# Side-chain replacements in an antibody Fv modelled against PSF1

The target is probable DNA replication complex GINS protein PSF1 (gins1) from Dictyostelium discoideum.

Target sequence: MFTKTAIELIKELRGTDSIPHYNDTSIKATIDEMIALYEDLIKTITEHKEQKKEPFYLQHAITFHNSINRDKRCILAYLNERLNRIKEYRWSSGQSLLPDQLKERLSQNEIQFFSEYDKILTEYNSKVGLDLTIDPQPPKELYIEVRVIKELGEVVLNSGCTVNLNLNTTHFLKRSDITNLVKNGSLEHII

Starting Fv, numbered sequentially along each chain: VH: QVQLVQSGAEVKKPGASVKVSCKAFGYTFTGYYMHWVRQAPGQGLEWVGWIYPNSGGTKYAQKFQGRVTMTRDTSISTAYMELSRLRSDDTAVYYCAREGDSYRSSGFYFDYWGQGTMVTVSS VL: DIQMTQSPSSVSASVGDRVTIACRASQSISNYLNWYQQRPGKAPQLLIYAASSLQSGVPSRFSGSGSGTDFTLTINSLQPEDFATYYCQQYYSTPYTFGGGTKLEIK

Predicted starting complex, target first:
């Protein structure tokens, strides 16, 4: 039965909340199956063009084609889901360094992907002036980011500063100046 | 609900072997790494190794390399740890522990543990 | 092998006290550190992962901090159920190693 090995790759991932060891053996077996199916497809098409065709050649060709596509989709889904889990790990760990145990479970290409993803994320965090992954808590005591929910217009804060709090605009304001406005629902704390 | 149930206490003589079992319930056994950790009486915790039940692949702490063998039977969702050439300092409680979600929660931690199996090595 | 050193080895404290337990790694382990609680006769239970992240169901009086080589577990306002032994554990590199434990006793 075609595509059995490819389906088992997907089942491996769906059965776990971890990043399991990269299944190089099953990926290679699936690629070998795709190559064999492609050779059978070409043979079927070539034999039809050159001489009278056996009954059901179209059904054979469609079967080979659909099986190749299913194998392809399964491999791509497997690889993409693994990459998504690696990205999630980078976010949840907040660290640029992979533990040795995870490196042992990843392919070389996946380790390289993590390195490139980390580089992009680190550059972005540097430009915005905070690390979105190390401590994803809002600043609690001094300044918070808020969205204006009710049109307030020009407001004089306790500190003496004047700000325009227009509907759906966002502001980075001292928590002590706006505590009552957050409590009464005029401002929403953006986390 | 996840549960790990271990085999009962064992008393062995030096030089013998012991095989401890750990039966898994409430989750896909083949999808999670299973670790073994031991604790000598009145002492701290010591990692022995892991098995990945899907492939049967293992890794052992160097201290146990050559004396420990970890296996599994996926048809009954059971992991095994066998320790050979037992010494008196192998007297400990042996725990199986499941490795938890390693990518969403950012850690390689043991989220569920068996009840422990006391192995006593005495002459 | 990465050695994990806990201090103190035991602490005597009263309900309501604040307790701090230290853990030091022999090399940098980033934030790849777990804290476990073990009650007498029971298997360990995870309290904190990634040095500072609280496991689901763990009371907020527990907190962890640190990165690199120096880590702490803090218990604010001790409760009777908190009297147990606490272990740090690194997961940066195999073999995974545990600290020697800190026994927390009522007195």
């Amino acid at each position: 039965m075609f595509t059995k090995t490819a389906i088992e790759l997907i089942k491996e991932l769906r059965g776990t909340d971890s990043i399991p060891h990269y299944n190089d053996t099953s990926i290679k077996a699936t690629i070998d199956e795709m190559i064999a199916l492609y050779e059978d497809l070409i043979k079927t098409i070539t034999e039809h063009k050159e001489q009278k065709k056996e009954p059901f050649y179209l059904q054979h060709a469609i079967t080979f084609h659909n099986s190749i596509n299913r194998d392809k989709r399964c491999i791509l889904a497997y690889l993409n889901e693994r990459l998504n889990r690696i990205k999630e790990y980078r976010w949840s760990s907040g660290q640029s360094l992979l533990p040795d145990q995870l490196k042992e479970r990843l392919s070389q290409n996946e380790i390289q992907f993590f390195s490139e993803y980390d580089k992009i994320l680190t550059e972005y965090n540097s430009k915005v002036g905070l690390d979105l992954t190390i401590d994803p808590q809002p600043p609690k005591e001094l300044y918070i980011e808020v969205r204006v929910i009710k049109e307030l217009g020009e407001v004089v804060l306790n500190s003496g500063c004047t700000v325009n709090l227009n509907l759906n605009t966002t502001h980075f304001l001292k928590r002590s100046d706006i505590t009552n406005l957050v409590k009464n629902g005029s401002l929403e704390h953006i986390i | 609900q996840v549960q790990l149930v271990q085999s009962g206490a064992e008393v062995k003589k030096p030089g013998a072997s012991v095989k401890v079992s750990c039966k898994a319930f409430g989750y896909t056994f083949t999808g999670y790494y299973m670790h073994w950790v031991r604790q000598a009486p009145g002492q701290g915790l010591e990692w022995v190794g892991w098995i990945y039940p899907n492939s049967g692949g293992t890794k052992y702490a160097q201290k146990f390399q050559g004396r420990v063998t970890m296996t599994r039977d996926t048809s009954i969702s059971t992991a095994y740890m066998e320790l050979s050439r037992l010494r008196s300092d192998d007297t400990a409680v042996y725990y199986c522990a499941r490795e938890g979600d390693s990518y969403r929660s950012s850690g390689f931690y043991f989220d569920y543990w068996g009840q422990g199996t006391m192995v006593t090595v005495s002459s | 092998d990465i050695q994990m050193t806990q201090s103190p080895s035991s602490v005597s404290a009263s309900v309501g006290d604040r307790v701090t337990i230290a853990c030091r790694a022999s090399q940098s382990i980033s934030n790849y550190l777990n804290w476990y609680q073990q009650r007498p006769g029971k298997a360990p239970q995870l309290l904190i992962y990634a040095a500072s992240s609280l496991q689901s169901g763990v009371p907020s009086r527990f907190s962890g901090s640190g990165s690199g080589t120096d880590f702490t577990l803090t218990i604010n306002s001790l409760q009777p159920e908190d009297f147990a032994t606490y272990y740090c554990q690194q997961y940066y590199s195999t073999p995974y190693t545990f600290g020697g434990g800190t026994k927390l006793e009522i007195k």

All structures and binding outcomes described here come from computation, not from experiment.

## 1. Heavy positions 99 and 102

This design changes heavy glutamate 99 to leucine and heavy serine 102 to threonine, both in CDR-H3. Glu99 forms a salt bridge with target Arg105, while Ser102 only grazes target Asp17, Ser18, Ile19 and Tyr89. The pair is expected to strengthen the complex, and the design becomes the parent.

Leu99 packs against target Gln101, and heavy Asp101 takes over the salt bridge. Thr102 and the backbone of heavy Tyr103 both hydrogen-bond to the backbone of target Asp17. Added packing with preserved charge pairing may explain the gain, but neither replacement can be credited alone.

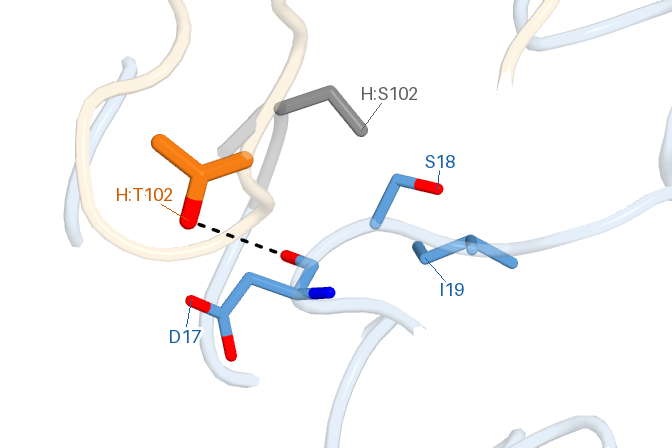
Heavy serine 102 to threonine, with the old side chain gray, the new one orange, and target Asp17, Ser18 and Ile19 blue. Here and below, any dashes link polar atoms that lie close in one sampled model; the text goes by what most predictions agree on, which may be fewer bonds.

## 2. Heavy positions 102 and 109

The replacements are heavy threonine 102 to serine and heavy tyrosine 109 to proline. Thr102 contacts target Asp17, whereas Tyr109, also in CDR-H3, has no stable partner on the target. If both are made, predicted binding falls sharply, so the parent stays.

No reliable bound structure emerges. Proline restricts the backbone and lacks an amide hydrogen, so it may distort the loop, although it is not tested alone.

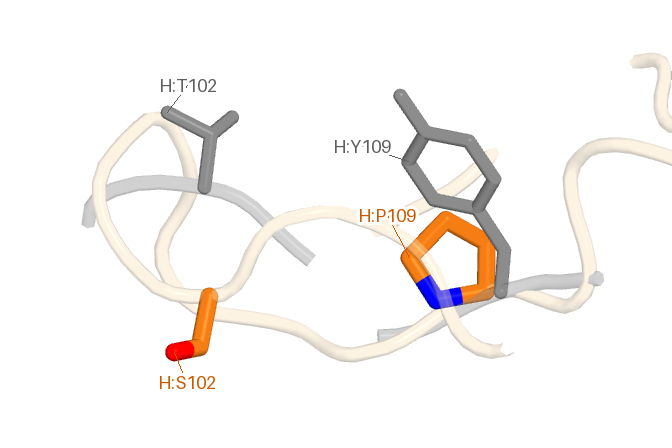
Heavy threonine 102 to serine and tyrosine 109 to proline, with the parent overlaid on the new pose.

## 3. Heavy positions 102 and 107

Heavy threonine 102 to serine is paired with heavy glycine 107 to alanine. Thr102 bonds to the backbone of target Asp17, and Gly107 in CDR-H3 makes no lasting target contact. Predicted affinity remains about as it is, and neither replacement is kept.

Ser102 also hydrogen-bonds to target Asp17, and Ala107 finds no partner. Exchanging one small hydroxyl side chain for another plausibly preserves the local chemistry.

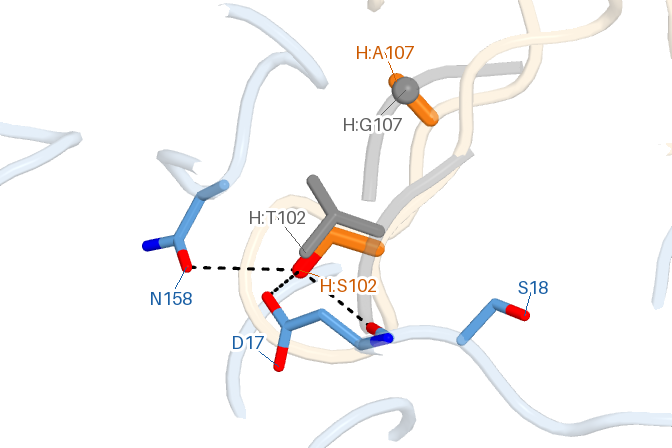
Heavy threonine 102 to serine and glycine 107 to alanine, with target Asp17, Ser18 and Asn158 and the parent overlaid on the new pose.

## 4. Heavy position 102

Changing heavy threonine 102 to alanine alters a residue that rests against target Asp17 and bonds to its backbone. Swapped into the parent, alanine boosts predicted binding and is carried forward.

Ala102 has no steady target contact. Heavy Asp101 gains a hydrogen bond to target Ser18, while heavy Arg104 loses its salt bridge to target Asp17. The loop may settle more easily around a smaller residue, but the contacts do not clearly explain the gain.

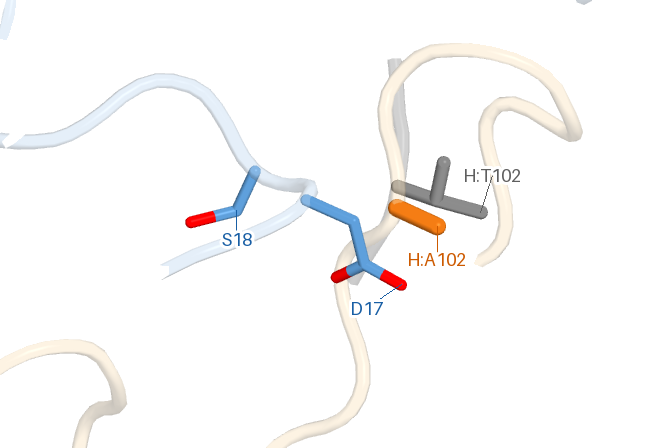
Heavy threonine 102 to alanine near target Asp17 and Ser18, with the parent overlaid on the new pose.

## 5. Light position 30

Light serine 30 to glycine removes a CDR-L1 side chain that skims target Gln95 and Leu97. The replacement is expected to leave the complex about as stable, and the parent is retained.

Gly30 still brushes target Gln95, and several heavy-chain contacts rearrange. The serine side chain seems to contribute little in this parent.

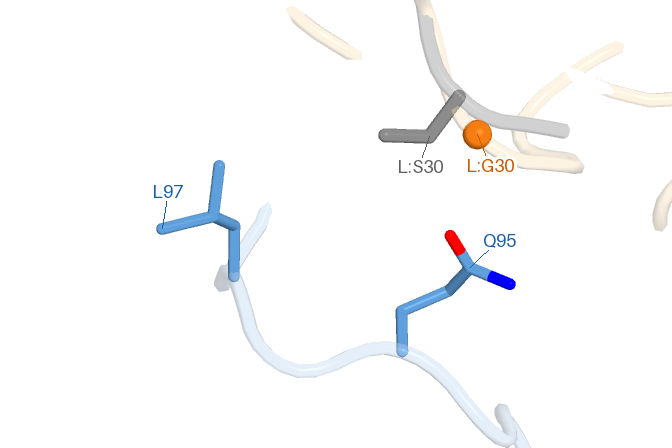
Light serine 30 to glycine beside target Gln95 and Leu97.

## 6. Heavy positions 52 and 102

This design combines heavy tyrosine 52 to phenylalanine with heavy alanine 102 to serine. Tyr52 in CDR-H2 lies against target His21, and Ala102 has no regular partner. With both replacements, predicted binding probably goes down, and neither is adopted.

Phe52 keeps the His21 contact and Ser102 bonds to target Asp17, but the pose shifts and hydrogen bonds to target Ser18 and Ser92 disappear. The missing tyrosine hydroxyl could matter, though its effect is not isolated.

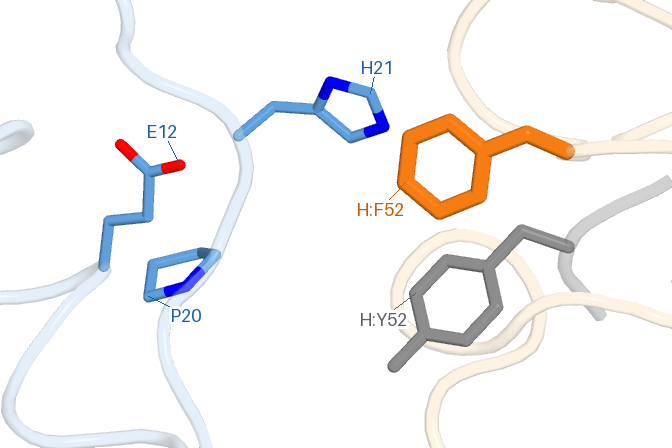
Heavy tyrosine 52 to phenylalanine near target Glu12, Pro20 and His21.

## 7. Heavy position 102 and light position 28

Heavy alanine 102 to serine accompanies light serine 28 to aspartate in CDR-L1. Neither old residue steadily touches the target. Computed affinity is essentially unchanged, so the parent stands.

Asp28 remains unengaged. Ser102 hydrogen-bonds to target Asp17, and heavy Arg104 regains its salt bridge there while losing its backbone bond to target Ser92. These changes may offset one another.

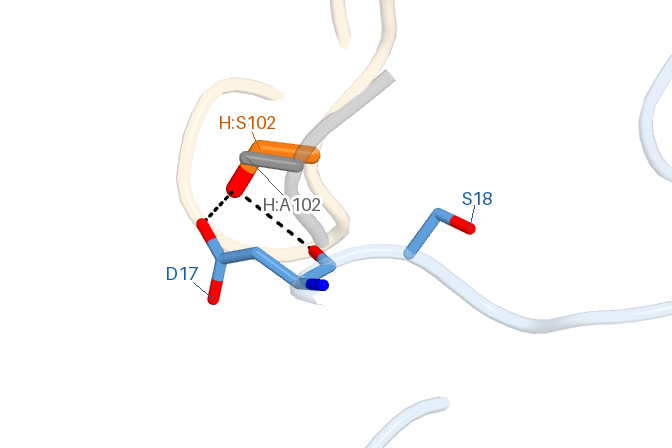
Heavy alanine 102 to serine beside target Asp17 and Ser18.

## 8. Heavy position 102

Heavy alanine 102 to asparagine puts an amide at a site without stable target contacts. Introduced into the parent, it does not appreciably alter predicted binding and is not kept.

Asn102 finds no steady partner either, which suggests that the site tolerates a modest polar group without benefiting from it.

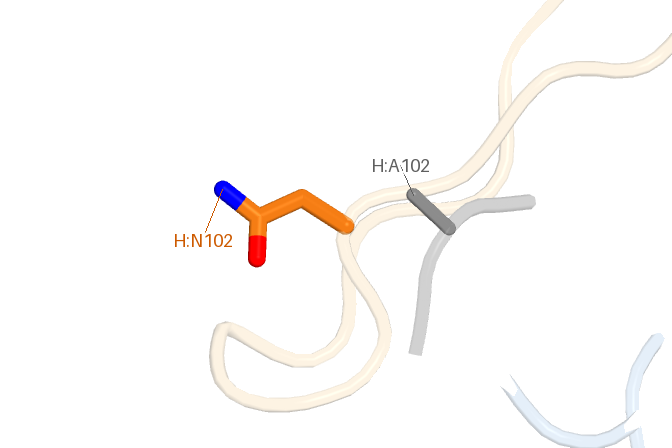
Heavy alanine 102 to asparagine, with the parent overlaid on the new pose.

## 9. Light position 32

Light tyrosine 32 to phenylalanine removes a hydroxyl from CDR-L1. Tyr32 sits against target Gln95, Leu97 and Pro99 and hydrogen-bonds to the Leu97 backbone. The replacement is expected to strengthen the complex, and this design becomes the parent.

Phe32 loses the hydrogen bond but extends its packing to target Leu98. Light Ser30 also bonds to target Gln95, and heavy Trp50 meets target Gln101. The largely nonpolar leucine and proline patch probably suits a ring with no hydroxyl to accommodate.

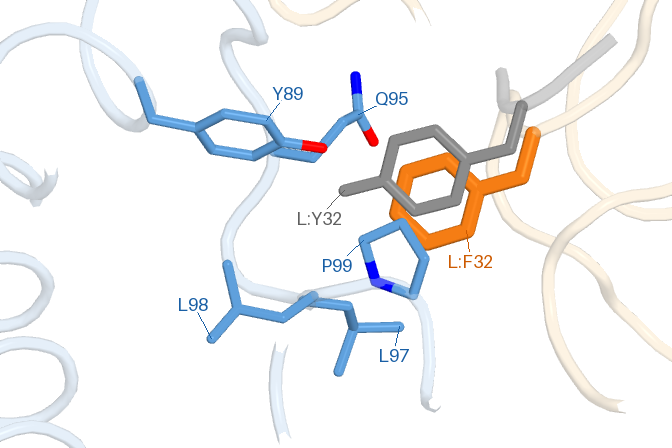
Light tyrosine 32 to phenylalanine among target Tyr89, Gln95, Leu97, Leu98 and Pro99.

## 10. Heavy position 102 and light position 32

The replacements are heavy alanine 102 to histidine and light phenylalanine 32 to tyrosine. Ala102 now grazes target Asp17 and Ser18, and Phe32 covers target Gln95 and Leu97 to Pro99. If both are made, predicted binding goes down, so the parent stays.

His102 makes no steady contact. Tyr32 bonds to target Tyr89 and the Leu97 backbone but gives up Leu98, and heavy Ser106 loses its bonds to target Ser92 and Ser93. Design 9 points to the restored hydroxyl, although histidine may contribute.

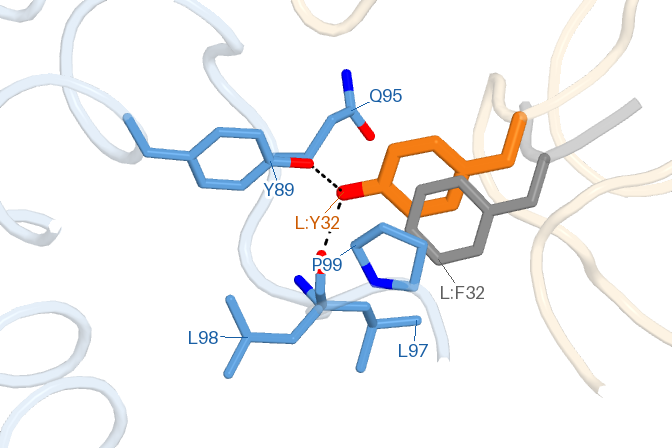
Light phenylalanine 32 to tyrosine among target Tyr89, Gln95, Leu97, Leu98 and Pro99.

## 11. Heavy position 105

Heavy serine 105 to asparagine enlarges a CDR-H3 residue in marginal contact with target Ser92. Modelled affinity stays about level, and serine is retained.

Asn105 remains just as peripheral. Heavy Ser106 again loses its bonds to target Ser92 and Ser93, suggesting that this loss alone does not account for design 10.

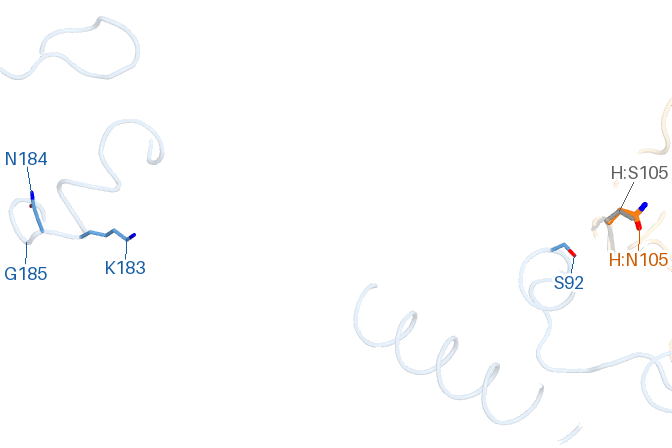
Heavy serine 105 to asparagine near target Ser92, Lys183, Asn184 and Gly185.

## 12. Heavy position 102 and light positions 32 and 91

This design changes heavy alanine 102 to serine, light phenylalanine 32 to tyrosine and light tyrosine 91 to histidine. Ala102 skims target Asp17 and Ser18, while Phe32 and Tyr91 (CDR-L3) both press on target Pro99. Swapped into the parent, the set impairs predicted binding and is dropped.

Ser102 bonds to target Asp17, but Tyr32 loses target Leu98 and His91 scarcely reaches Pro99. Thinner coverage of the nonpolar patch is a likely cause.

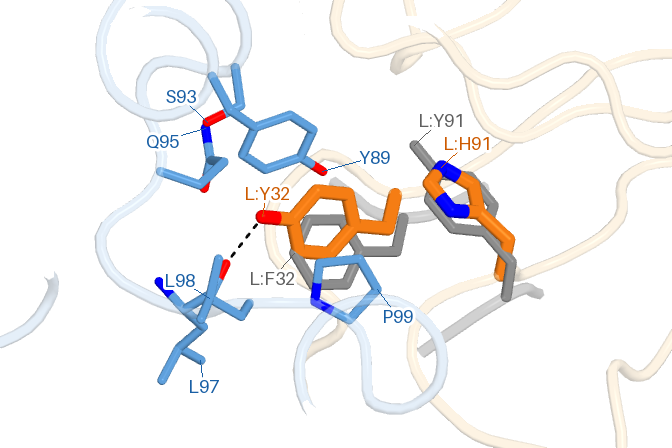
Light phenylalanine 32 to tyrosine and tyrosine 91 to histidine, with target Tyr89, Ser93, Gln95 and Leu97 to Pro99.

## 13. Heavy positions 102 and 105 and light position 32

Heavy serine 105 to glutamate joins heavy alanine 102 to serine and light phenylalanine 32 to tyrosine. Ser105 brushes target Ser92, Ala102 lies near target Asp17, and Phe32 covers the nonpolar patch. The combination is expected to weaken the complex greatly, and the parent is kept.

Ser102 bonds to the target Asp17 backbone, Tyr32 again loses target Leu98, and Glu105 gains no salt bridge. Heavy Gly31 also loses its backbone bond to target Thr16. An unpaired charge may compound the cost of tyrosine, but the contacts leave the size of the drop unexplained.

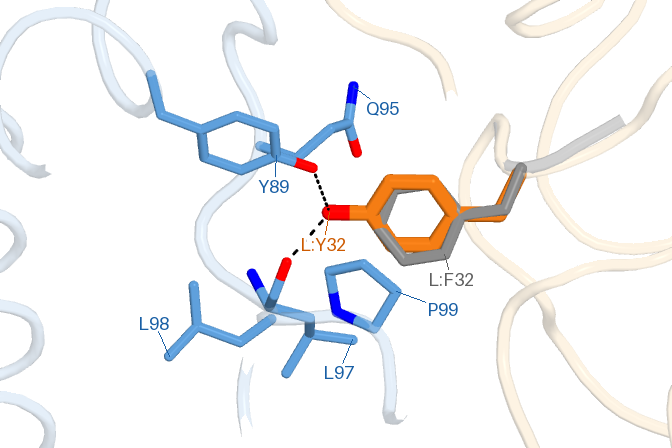
Light phenylalanine 32 to tyrosine beside target Tyr89, Gln95 and Leu97 to Pro99.

## 14. Heavy positions 52 and 102 and light position 32

The replacements are heavy tyrosine 52 to histidine, heavy alanine 102 to serine and light phenylalanine 32 to tyrosine. Tyr52 lightly touches target Pro20, Ala102 grazes target Asp17 and Ser18, and Phe32 occupies the nonpolar patch. With all three made, predicted binding falls steeply, and none is kept.

His52 packs against target His21 and Ser102 bonds to target Asp17. The pose shifts, however, and Tyr32 no longer packs against target Leu97 or Leu98. Design 6 also shifts, so heavy Tyr52 may help orient the Fv, although it is never replaced alone.

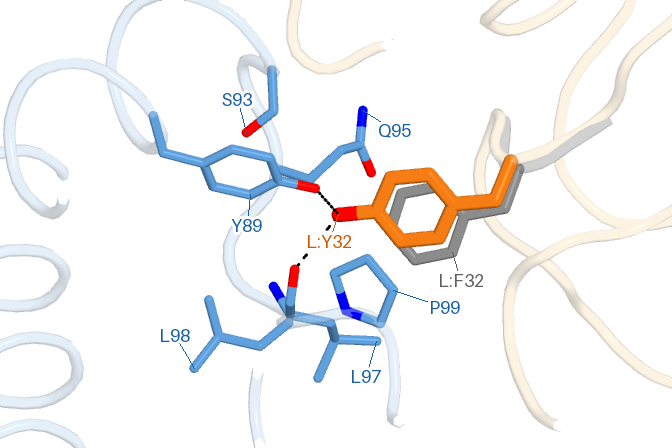
Light phenylalanine 32 to tyrosine near target Tyr89, Ser93, Gln95 and Leu97 to Pro99, with the parent overlaid on the new pose.

## Final design and target preferences

Design 9 is the best overall, carrying heavy Leu99, heavy Ala102 and light Phe32. It is predicted to bind far better than the starting Fv, with moderate confidence in the modelled interface.

Final sequence: VH: QVQLVQSGAEVKKPGASVKVSCKAFGYTFTGYYMHWVRQAPGQGLEWVGWIYPNSGGTKYAQKFQGRVTMTRDTSISTAYMELSRLRSDDTAVYYCARLGDAYRSSGFYFDYWGQGTMVTVSS VL: DIQMTQSPSSVSASVGDRVTIACRASQSISNFLNWYQQRPGKAPQLLIYAASSLQSGVPSRFSGSGSGTDFTLTINSLQPEDFATYYCQQYYSTPYTFGGGTKLEIK

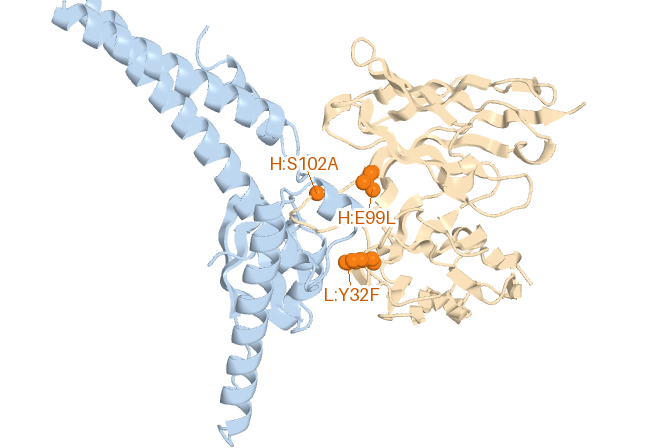
The final complex, with the target pale blue, the binder pale orange and side chains that differ from the start as orange spheres.

The predictions favor aromatic packing over target Leu97 to Pro99, with phenylalanine at light 32 and probably tyrosine at light 91. CDR-H3 carries much of the remaining interface: heavy Tyr103 spans target Asp17 to Ile19, Arg85 and Glu88, and heavy Phe108 covers target Gln101 and Leu102. Heavy Asp101 and Lys59 supply complementary charges for target Arg105 and Glu104, respectively.

At heavy 102, the predictions prefer alanine to threonine and tolerate asparagine, while added hydrogen bonds to target Asp17 bring no evident benefit. Leucine at heavy 99 is supported only as part of a pair. The predictions argue against restoring tyrosine at light 32. Less certainly, because these appear only in combinations, they also disfavor proline at heavy 109, glutamate at heavy 105, histidine at light 91 and replacing heavy Tyr52.